# Fitting a nanobody to a DUF3343 protein

How can a binder grip a surface that mixes acidic side chains, small polar groups and hydrophobic patches? Covering nonpolar atoms is favorable, but each polar group buried along with them needs a partner to replace water. That is the problem posed by this site on a DUF3343 domain-containing protein from Synergistales. All structures and binding outcomes here are computed predictions, not assay results.

Target: MECLATFDTTHMALFFEKACRAEGLSVKIVPVPRQISASCGLACSYPCGELDHVKNIAVERAIEVAEYHELAS

Starting nanobody (VHH): QVQLVESGGGLVQAGGSLRLSCAASGSLSGFAAVGWYRQAPGKQRELVAVINSRGYTYYADSVEGRSTISSDNAKNTVYLQLSSLKPEDTAVYYCNAESSRRATDGGEHEYWGQGTQVTVSS

A model of the two together, with the target as the first chain:
Amino acid sequence: MECLATFDTTHMALFFEKACRAEGLSVKIVPVPRQISASCGLACSYPCGELDHVKNIAVERAIEVAEYHELAS
Amino acid sequence: QVQLVESGGGLVQAGGSLRLSCAASGSLSGFAAVGWYRQAPGKQRELVAVINSRGYTYYADSVEGRSTISSDNAKNTVYLQLSSLKPEDTAVYYCNAESSRRATDGGEHEYWGQGTQVTVSS
């Protein structure tokens, strides 16, 4: 299972990555998978057990996340 | 349609400072983030600094500790203060504003200025 946050702007992907790493989470910027969006863009993978944590980070930092996805691996 | 105009560039000696301004023709409150990028001759455009609508900032490692990004929403202007300038900071500096693609109603979601030249002499 892969857990991804998606973003409508590159800036928000970068903010998300920085904020999550500052709280000790292992995250990685990746291209948005085609099965999620035909548009070019960035996603950030995060540990699947940390959904509530990353949502709280995004709210606290005003980081606009478009969608959270769980993909079968 | 929003236009971005950069200003404040110029020739400066190493160790000096400049403040770059990015003035928007419309309201900045509709953008999720405003950032500064730079492109030196023969290099790819690189991120310098970003500020979001809540004032959260991000700085590239190359300028951390030597730069400050800020916004003045009353003037629809974002500033980049650069200090302790080095010759490797020589580049064209571009302002970029991004909005959510959902919020643009099918229009532009990203805007770029034409750039302002910063040249740092040794």

Numbering runs sequentially along each chain, without an antibody scheme. Residues belong to the binder unless marked as the target's. Each design modifies the current lead, initially the starting nanobody, which has no reliable binding pose and so no assignable contacts.

## Design 1: N52I/E98Y/H109Y

Does predicted binding improve with a hydrophobic side chain replacing Asn52 in CDR2 and tyrosines replacing Glu98 and His109 in CDR3?

Result: No, it worsens. The pose remains uncertain, so contacts offer no explanation.

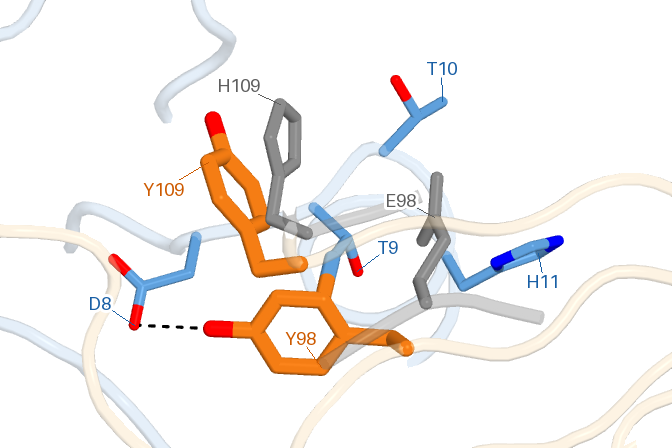
E98Y and H109Y with target Asp8, Thr9, Thr10 and His11; close-ups show old side chains gray, new ones orange and target residues blue. The close-ups each come from a single predicted structure, whose polar contacts are dashed; the text follows the consensus of the predictions, so the two can differ.

## Design 2: V50Y/Y56N/Y58W

Would enlarging Val50 and Tyr58 while shrinking Tyr56, all in CDR2, disrupt predicted binding?

Result: Yes, it weakens. Redistributing the aromatic rings yields no dependable pose.

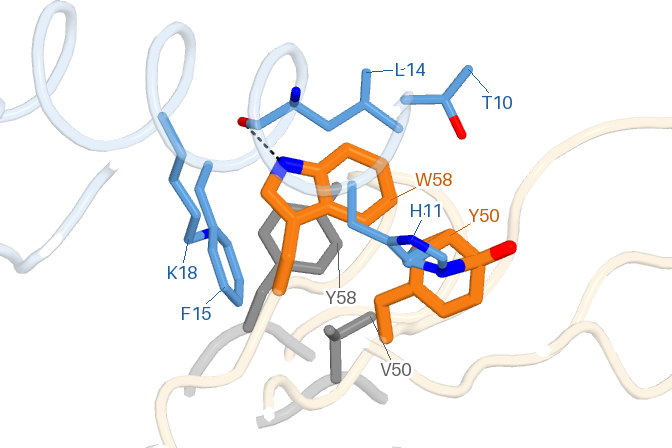
Y58W and V50Y with target His11, Leu14, Phe15 and Lys18.

## Design 3: I51D/S100D/R101P

True or false: aspartates at Ile51 in CDR2 and Ser100 in CDR3, with proline for Arg101, would outperform the current lead.

Result: False, this more acidic variant is predicted to underperform. Its placement stays unresolved.

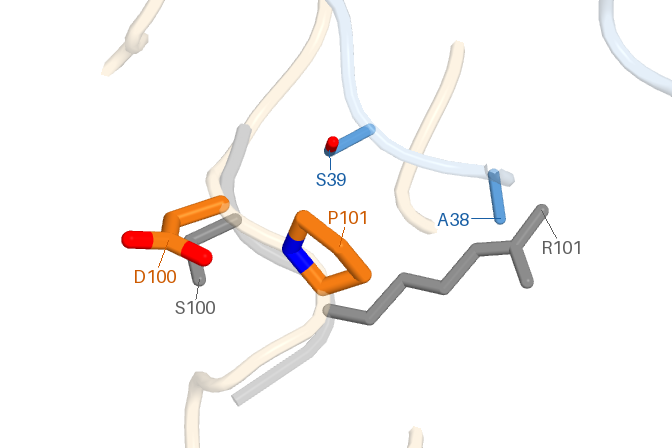
R101P and S100D with target Ala38 and Ser39, the old binder overlaid on the new pose.

## Design 4: G35A/Y56G/S100Y

Does the binder do better with a methyl added at Gly35 in CDR1, Tyr56 stripped to glycine and a ring at Ser100?

Result: No, predicted binding is about the same. The pose is still unsettled, and the starting nanobody remains the current lead.

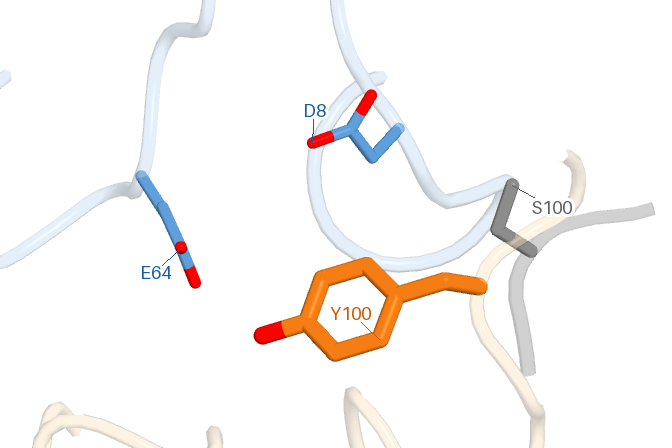
S100Y with target Asp8 and Glu64, the old binder overlaid on the new pose.

## Design 5: A33L/G35R/N52E

Would enlarging Ala33 and Gly35 in CDR1 and making Asn52 acidic disrupt binding?

Result: Yes, predicted binding declines, with no trustworthy interface to show why.

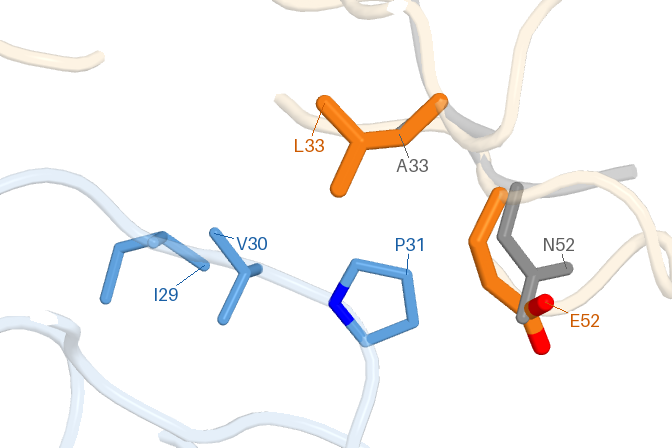
A33L and N52E with target Ile29, Val30 and Pro31, the old binder overlaid on the new pose.

## Design 6: G35Y/V50H/E98K

True or false: rings at Gly35 and Val50, plus a charge reversal at Glu98, would beat the current lead.

Result: False, the variant is predicted to fall short, again without a clear pose.

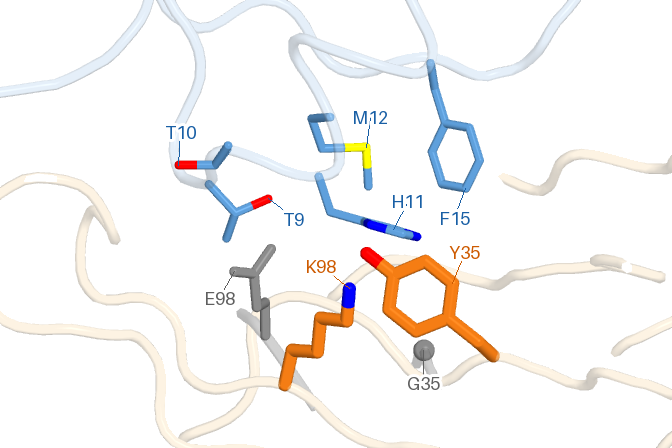
E98K and G35Y with target Thr10, His11, Met12 and Phe15.

## Design 7: A33T/Y56R/S99R

Does binding improve with a hydroxyl-bearing side chain at Ala33 and arginines replacing Tyr56 and Ser99?

Result: Yes, predicted binding is far better, and this becomes the current lead. A well-defined pose appears. Thr33 rests against target Thr9 and His11 and hydrogen-bonds to that histidine. Arg56 lies against target Ala62, while Arg99 grazes target Asp8 and Thr9.

Threonine plausibly offers both packing and a polar partner in little space, and added positive charge may suit the site's acidic residues. No substitution can be credited alone.

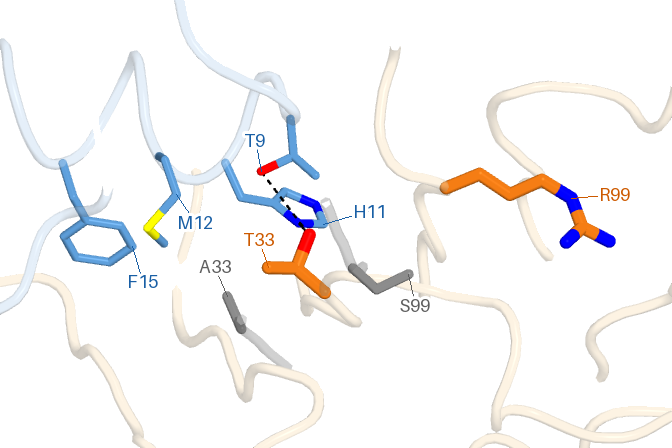
A33T and S99R with target Thr9, His11, Met12 and Phe15.

## Design 8: V34I/Y58N/D105R

Val34 brushes target His11, and Asp105 in CDR3 has no lasting contact. Tyr58 covers target Met12, Phe15 and Ala62 and hydrogen-bonds to the Ala62 backbone. Would these substitutions disrupt binding?

Result: No, they enhance predicted binding and are carried forward. Asn58 still meets target Phe15 and hydrogen-bonds to the backbone of target Arg61 and Ala62. Framework Asp61 gains a salt bridge to target Arg61. Ile34 remains peripheral and Arg105 makes no steady contact, so the compact amide's fit to exposed backbone is a plausible, unisolated explanation.

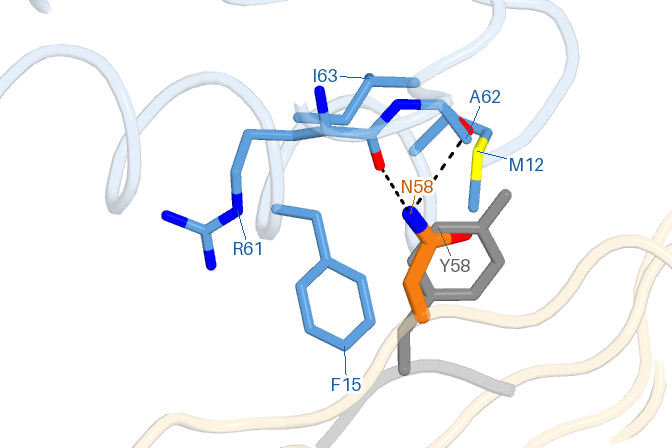
Y58N with target Met12, Phe15, Arg61 and Ala62.

## Design 9: G35N/S100Y/R101Y

Gly35 just reaches target His11, and Ser100 sits against target Asp8. Arg101 contacts target Asp8 and Gly41, pairs backbones with Asp8 and hydrogen-bonds to target Thr10. True or false: this variant would outperform the current lead.

Result: False, it is predicted to do far worse, and the pose becomes unreliable. Added bulk at the two small positions may crowd the interface.

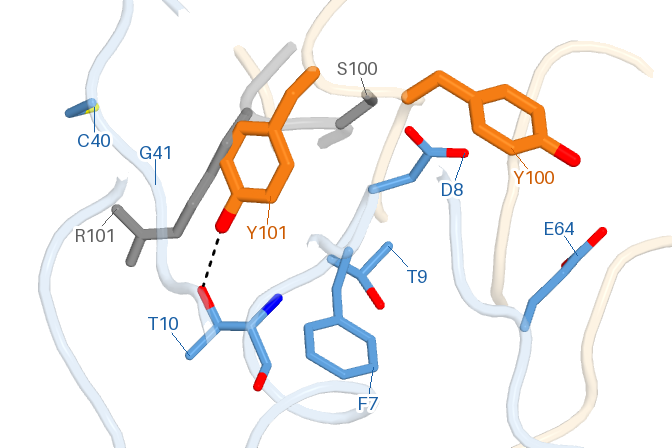
R101Y and S100Y with target Asp8, Thr9, Thr10 and Gly41.

## Design 10: N58F/E98S/R102K

Asn58 bonds to target backbone, Glu98 lies along target Thr9 to His11 and hydrogen-bonds to Thr10, and Arg102 in CDR3 forms salt bridges with target Asp8 and Glu67. Does this variant bind better?

Result: No, predicted binding is far worse, with no settled pose. Phenylalanine's side chain cannot hydrogen-bond, serine lacks glutamate's reach, and lysine keeps the charge without arginine's broad bonding group. Any of these could matter.

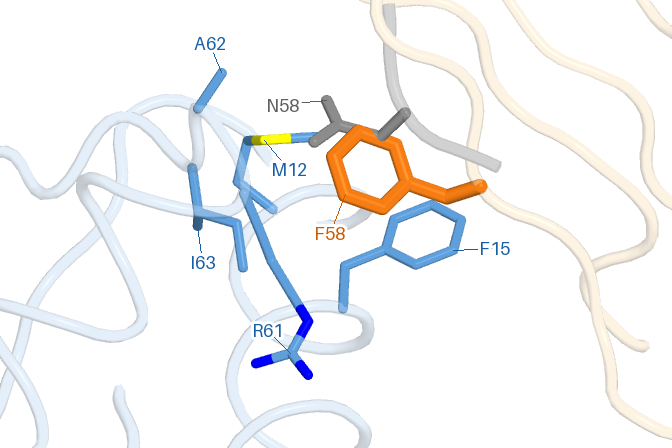
N58F with target Met12, Phe15, Arg61 and Ala62.

## Design 11: L28I/V50A/R101Q

Leu28 in CDR1 makes no stable contact, Val50 nestles against target His11, Met12 and Phe15, and Arg101 engages target Asp8, Thr10 and Gly41. Would these substitutions disrupt binding?

Result: No, predicted binding improves, making this the current lead. Gln101 keeps the hydrogen bonds to target Asp8 and Thr10, contacts target Thr9 and adds a hydrogen bond to the target Leu42 backbone. Ala50 gives up target Met12, which Asn58 now touches, and Ile28 stays unengaged. Glutamine's amide may suit this polar stretch, and the smaller alanine may let CDR2 settle.

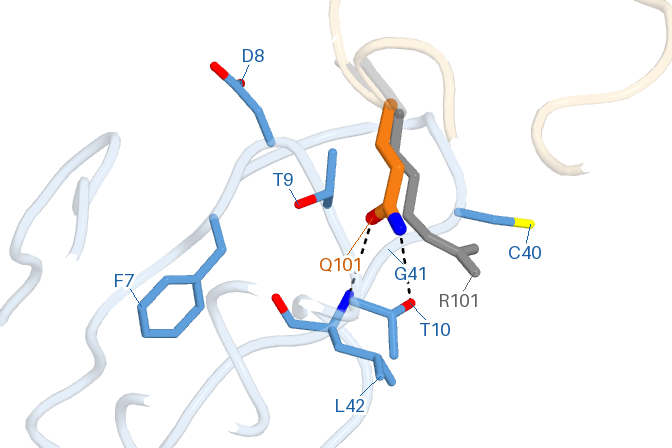
R101Q with target Asp8, Thr9, Thr10 and Leu42.

## Design 12: R54Y/N96F/R99K

Arg54 in CDR2 forms a salt bridge with target Glu64, Asn96 in CDR3 hydrogen-bonds to target His11, and Arg99 skims target Asp8 and Thr9. True or false: this variant would beat the current lead.

Result: False, it is predicted to fall far behind and has no dependable pose. The aromatic replacements remove a charge and a hydrogen-bond partner, probably costing more than the conservative change to lysine.

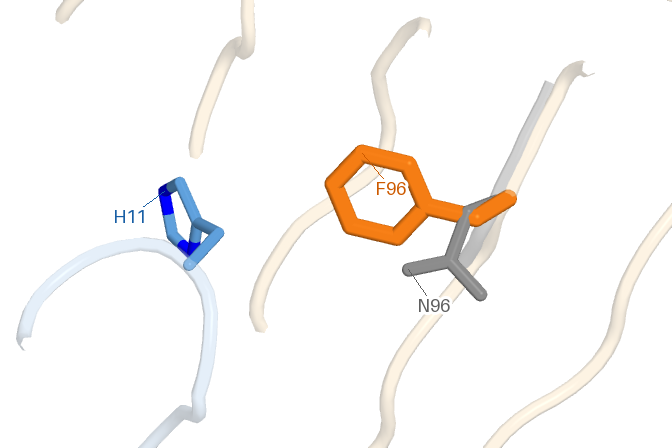
N96F with target His11.

## Design 13: I34P/Y59S/E98Q

Ile34 and CDR2's Tyr59 lightly touch target His11 and Phe15, respectively. Glu98 now hydrogen-bonds to both backbone and side chain of target Thr10 and His11. Does this variant bind better?

Result: No, predicted binding is far worse and the pose uncertain. Glutamine has glutamate's length but exchanges a charged acceptor oxygen for a donor, which may upset that network. Proline could also distort the backbone beside Thr33.

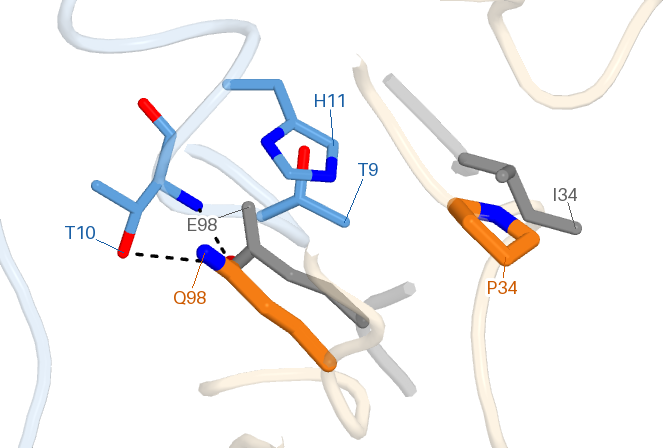
E98Q and I34P with target Thr9, Thr10 and His11.

## Design 14: G35L/E98N/R102L

Gly35 borders target His11, Glu98 holds target Thr10 and His11, and Arg102 bridges target Asp8 and Glu67 while resting on target Ala66. Would these substitutions disrupt binding?

Result: Yes, predicted binding drops sharply, leaving no clear pose. Leu102 cannot form salt bridges, Asn98 is shorter and neutral, and Leu35 may crowd the histidine.

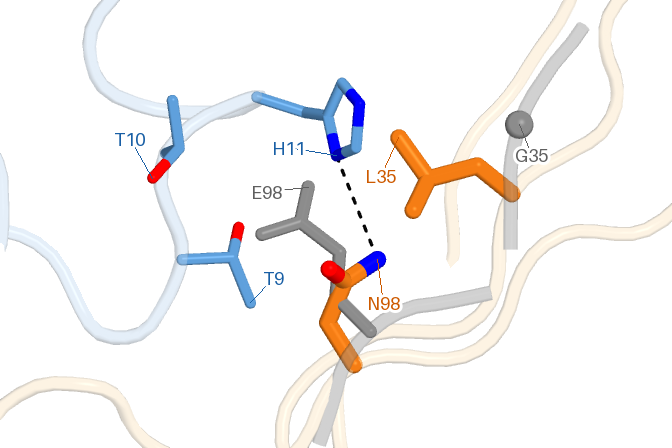
E98N and G35L with target Thr9, Thr10 and His11.

## Design 15: G35D/R54G/S100P

Gly35 flanks target His11, Arg54 pairs with target Glu64, and Ser100 meets target Asp8. True or false: this variant would outperform the current lead.

Result: False, it is predicted to do far worse, without a reliable pose. Gly54 forfeits a salt bridge, Asp35 may bury a charge near Glu98, and proline may bend CDR3 unfavorably.

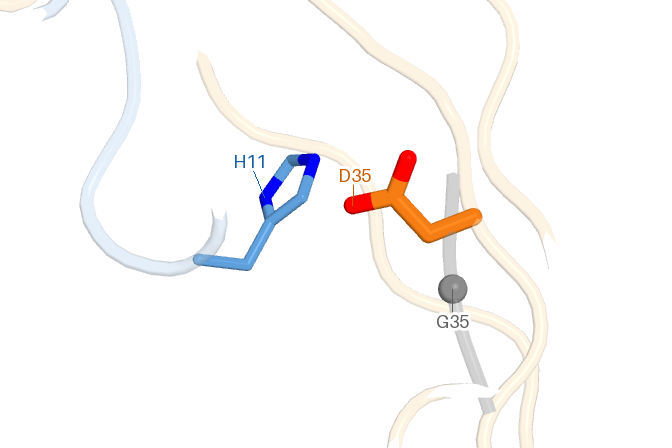
G35D with target His11.

## Design 16: A32N/R56H/Q101N

Ala32 in CDR1 grazes target Thr9. Arg56 lies against target Ala62 and Glu64, forming a salt bridge with the latter. Gln101 hydrogen-bonds to target Asp8, Thr10 and Leu42. Does this variant bind better?

Result: No, predicted binding is far worse. Asn32 sits more firmly on target Thr9, but His56 makes no lasting contact. Asn101 keeps the backbone pairing with target Asp8 and bonds to the target Phe7 backbone, losing Thr10 and Leu42. Framework Tyr37 also loses target Leu14. Shorter reach at 56 and 101, and less charge at 56, probably contribute.

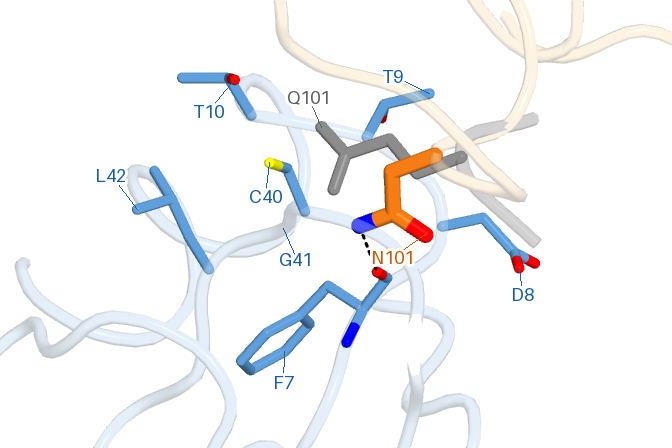
Q101N with target Phe7, Asp8, Thr10 and Leu42.

## Design 17: A50V/Q101Y/H109Y

Ala50 contacts target His11 and Phe15, Gln101 bonds to target Asp8, Thr10 and Leu42, and His109 has no steady partner. Would these substitutions disrupt binding?

Result: Yes, predicted binding is worse. Val50 regains target Met12 as Asn58 loses it. Tyr101 spreads over target Phe7 to Thr9, Cys40 and Gly41, keeping hydrogen bonds to Asp8 and Thr10 but not Leu42. Tyr109 bonds to the target Thr10 backbone. Losing the Leu42 bond may matter, but these extensive contacts do not readily explain the decline.

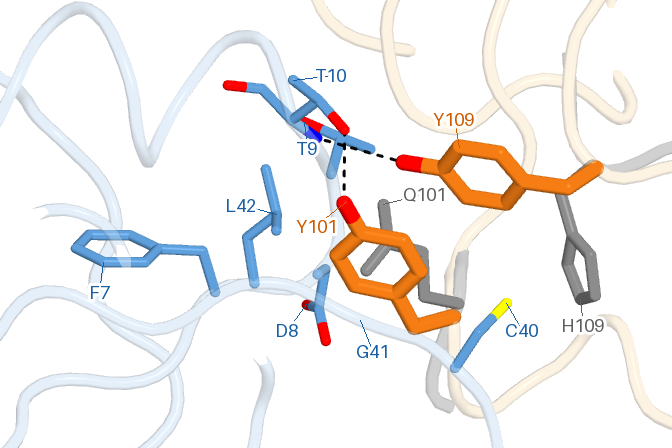
Q101Y and H109Y with target Phe7, Asp8, Thr10, Cys40 and Gly41.

## What this target wants

Design 11 is the overall best, predicted to bind far better than the start. It accumulates L28I/A33T/V34I/V50A/Y56R/Y58N/S99R/R101Q/D105R.

Final sequence: QVQLVESGGGLVQAGGSLRLSCAASGSISGFATIGWYRQAPGKQRELVAAINSRGRTNYADSVEGRSTISSDNAKNTVYLQLSSLKPEDTAVYYCNAERSQRATRGGEHEYWGQGTQVTVSS

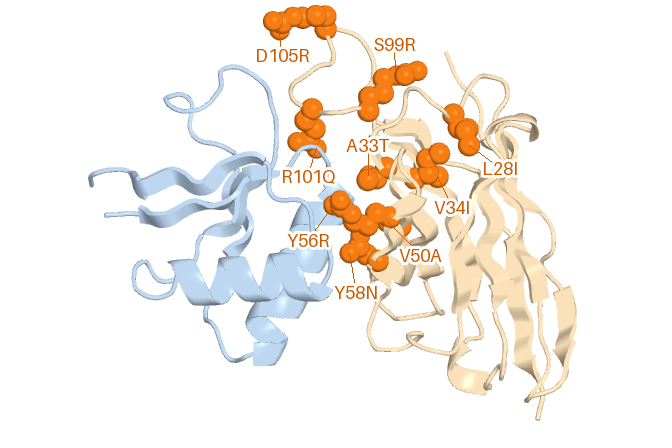
The final complex, target pale blue and binder pale orange, with side chains changed from the start as orange spheres.

The predictions favor a polar network around target Thr9, Thr10 and His11, supplied by Thr33, Asn96 and the carboxylate of Glu98. They favor amides that reach target backbone: Asn58 for Arg61 and Ala62, and the longer Gln101 for Leu42.

Charges should be complementary, with Arg54 and Arg56 facing target Glu64, Arg102 facing target Asp8 and Glu67, and Asp61 facing target Arg61. Framework Tyr37 and Leu47, with a small Ala50, cover the patch formed by target His11, Leu14 and Phe15.

The predictions disfavor replacing Glu98, removing the salt-bridging arginines, enlarging Gly35 much, and swapping interface amides for aromatic rings. Because substitutions always came in groups, each single-position preference remains an inference.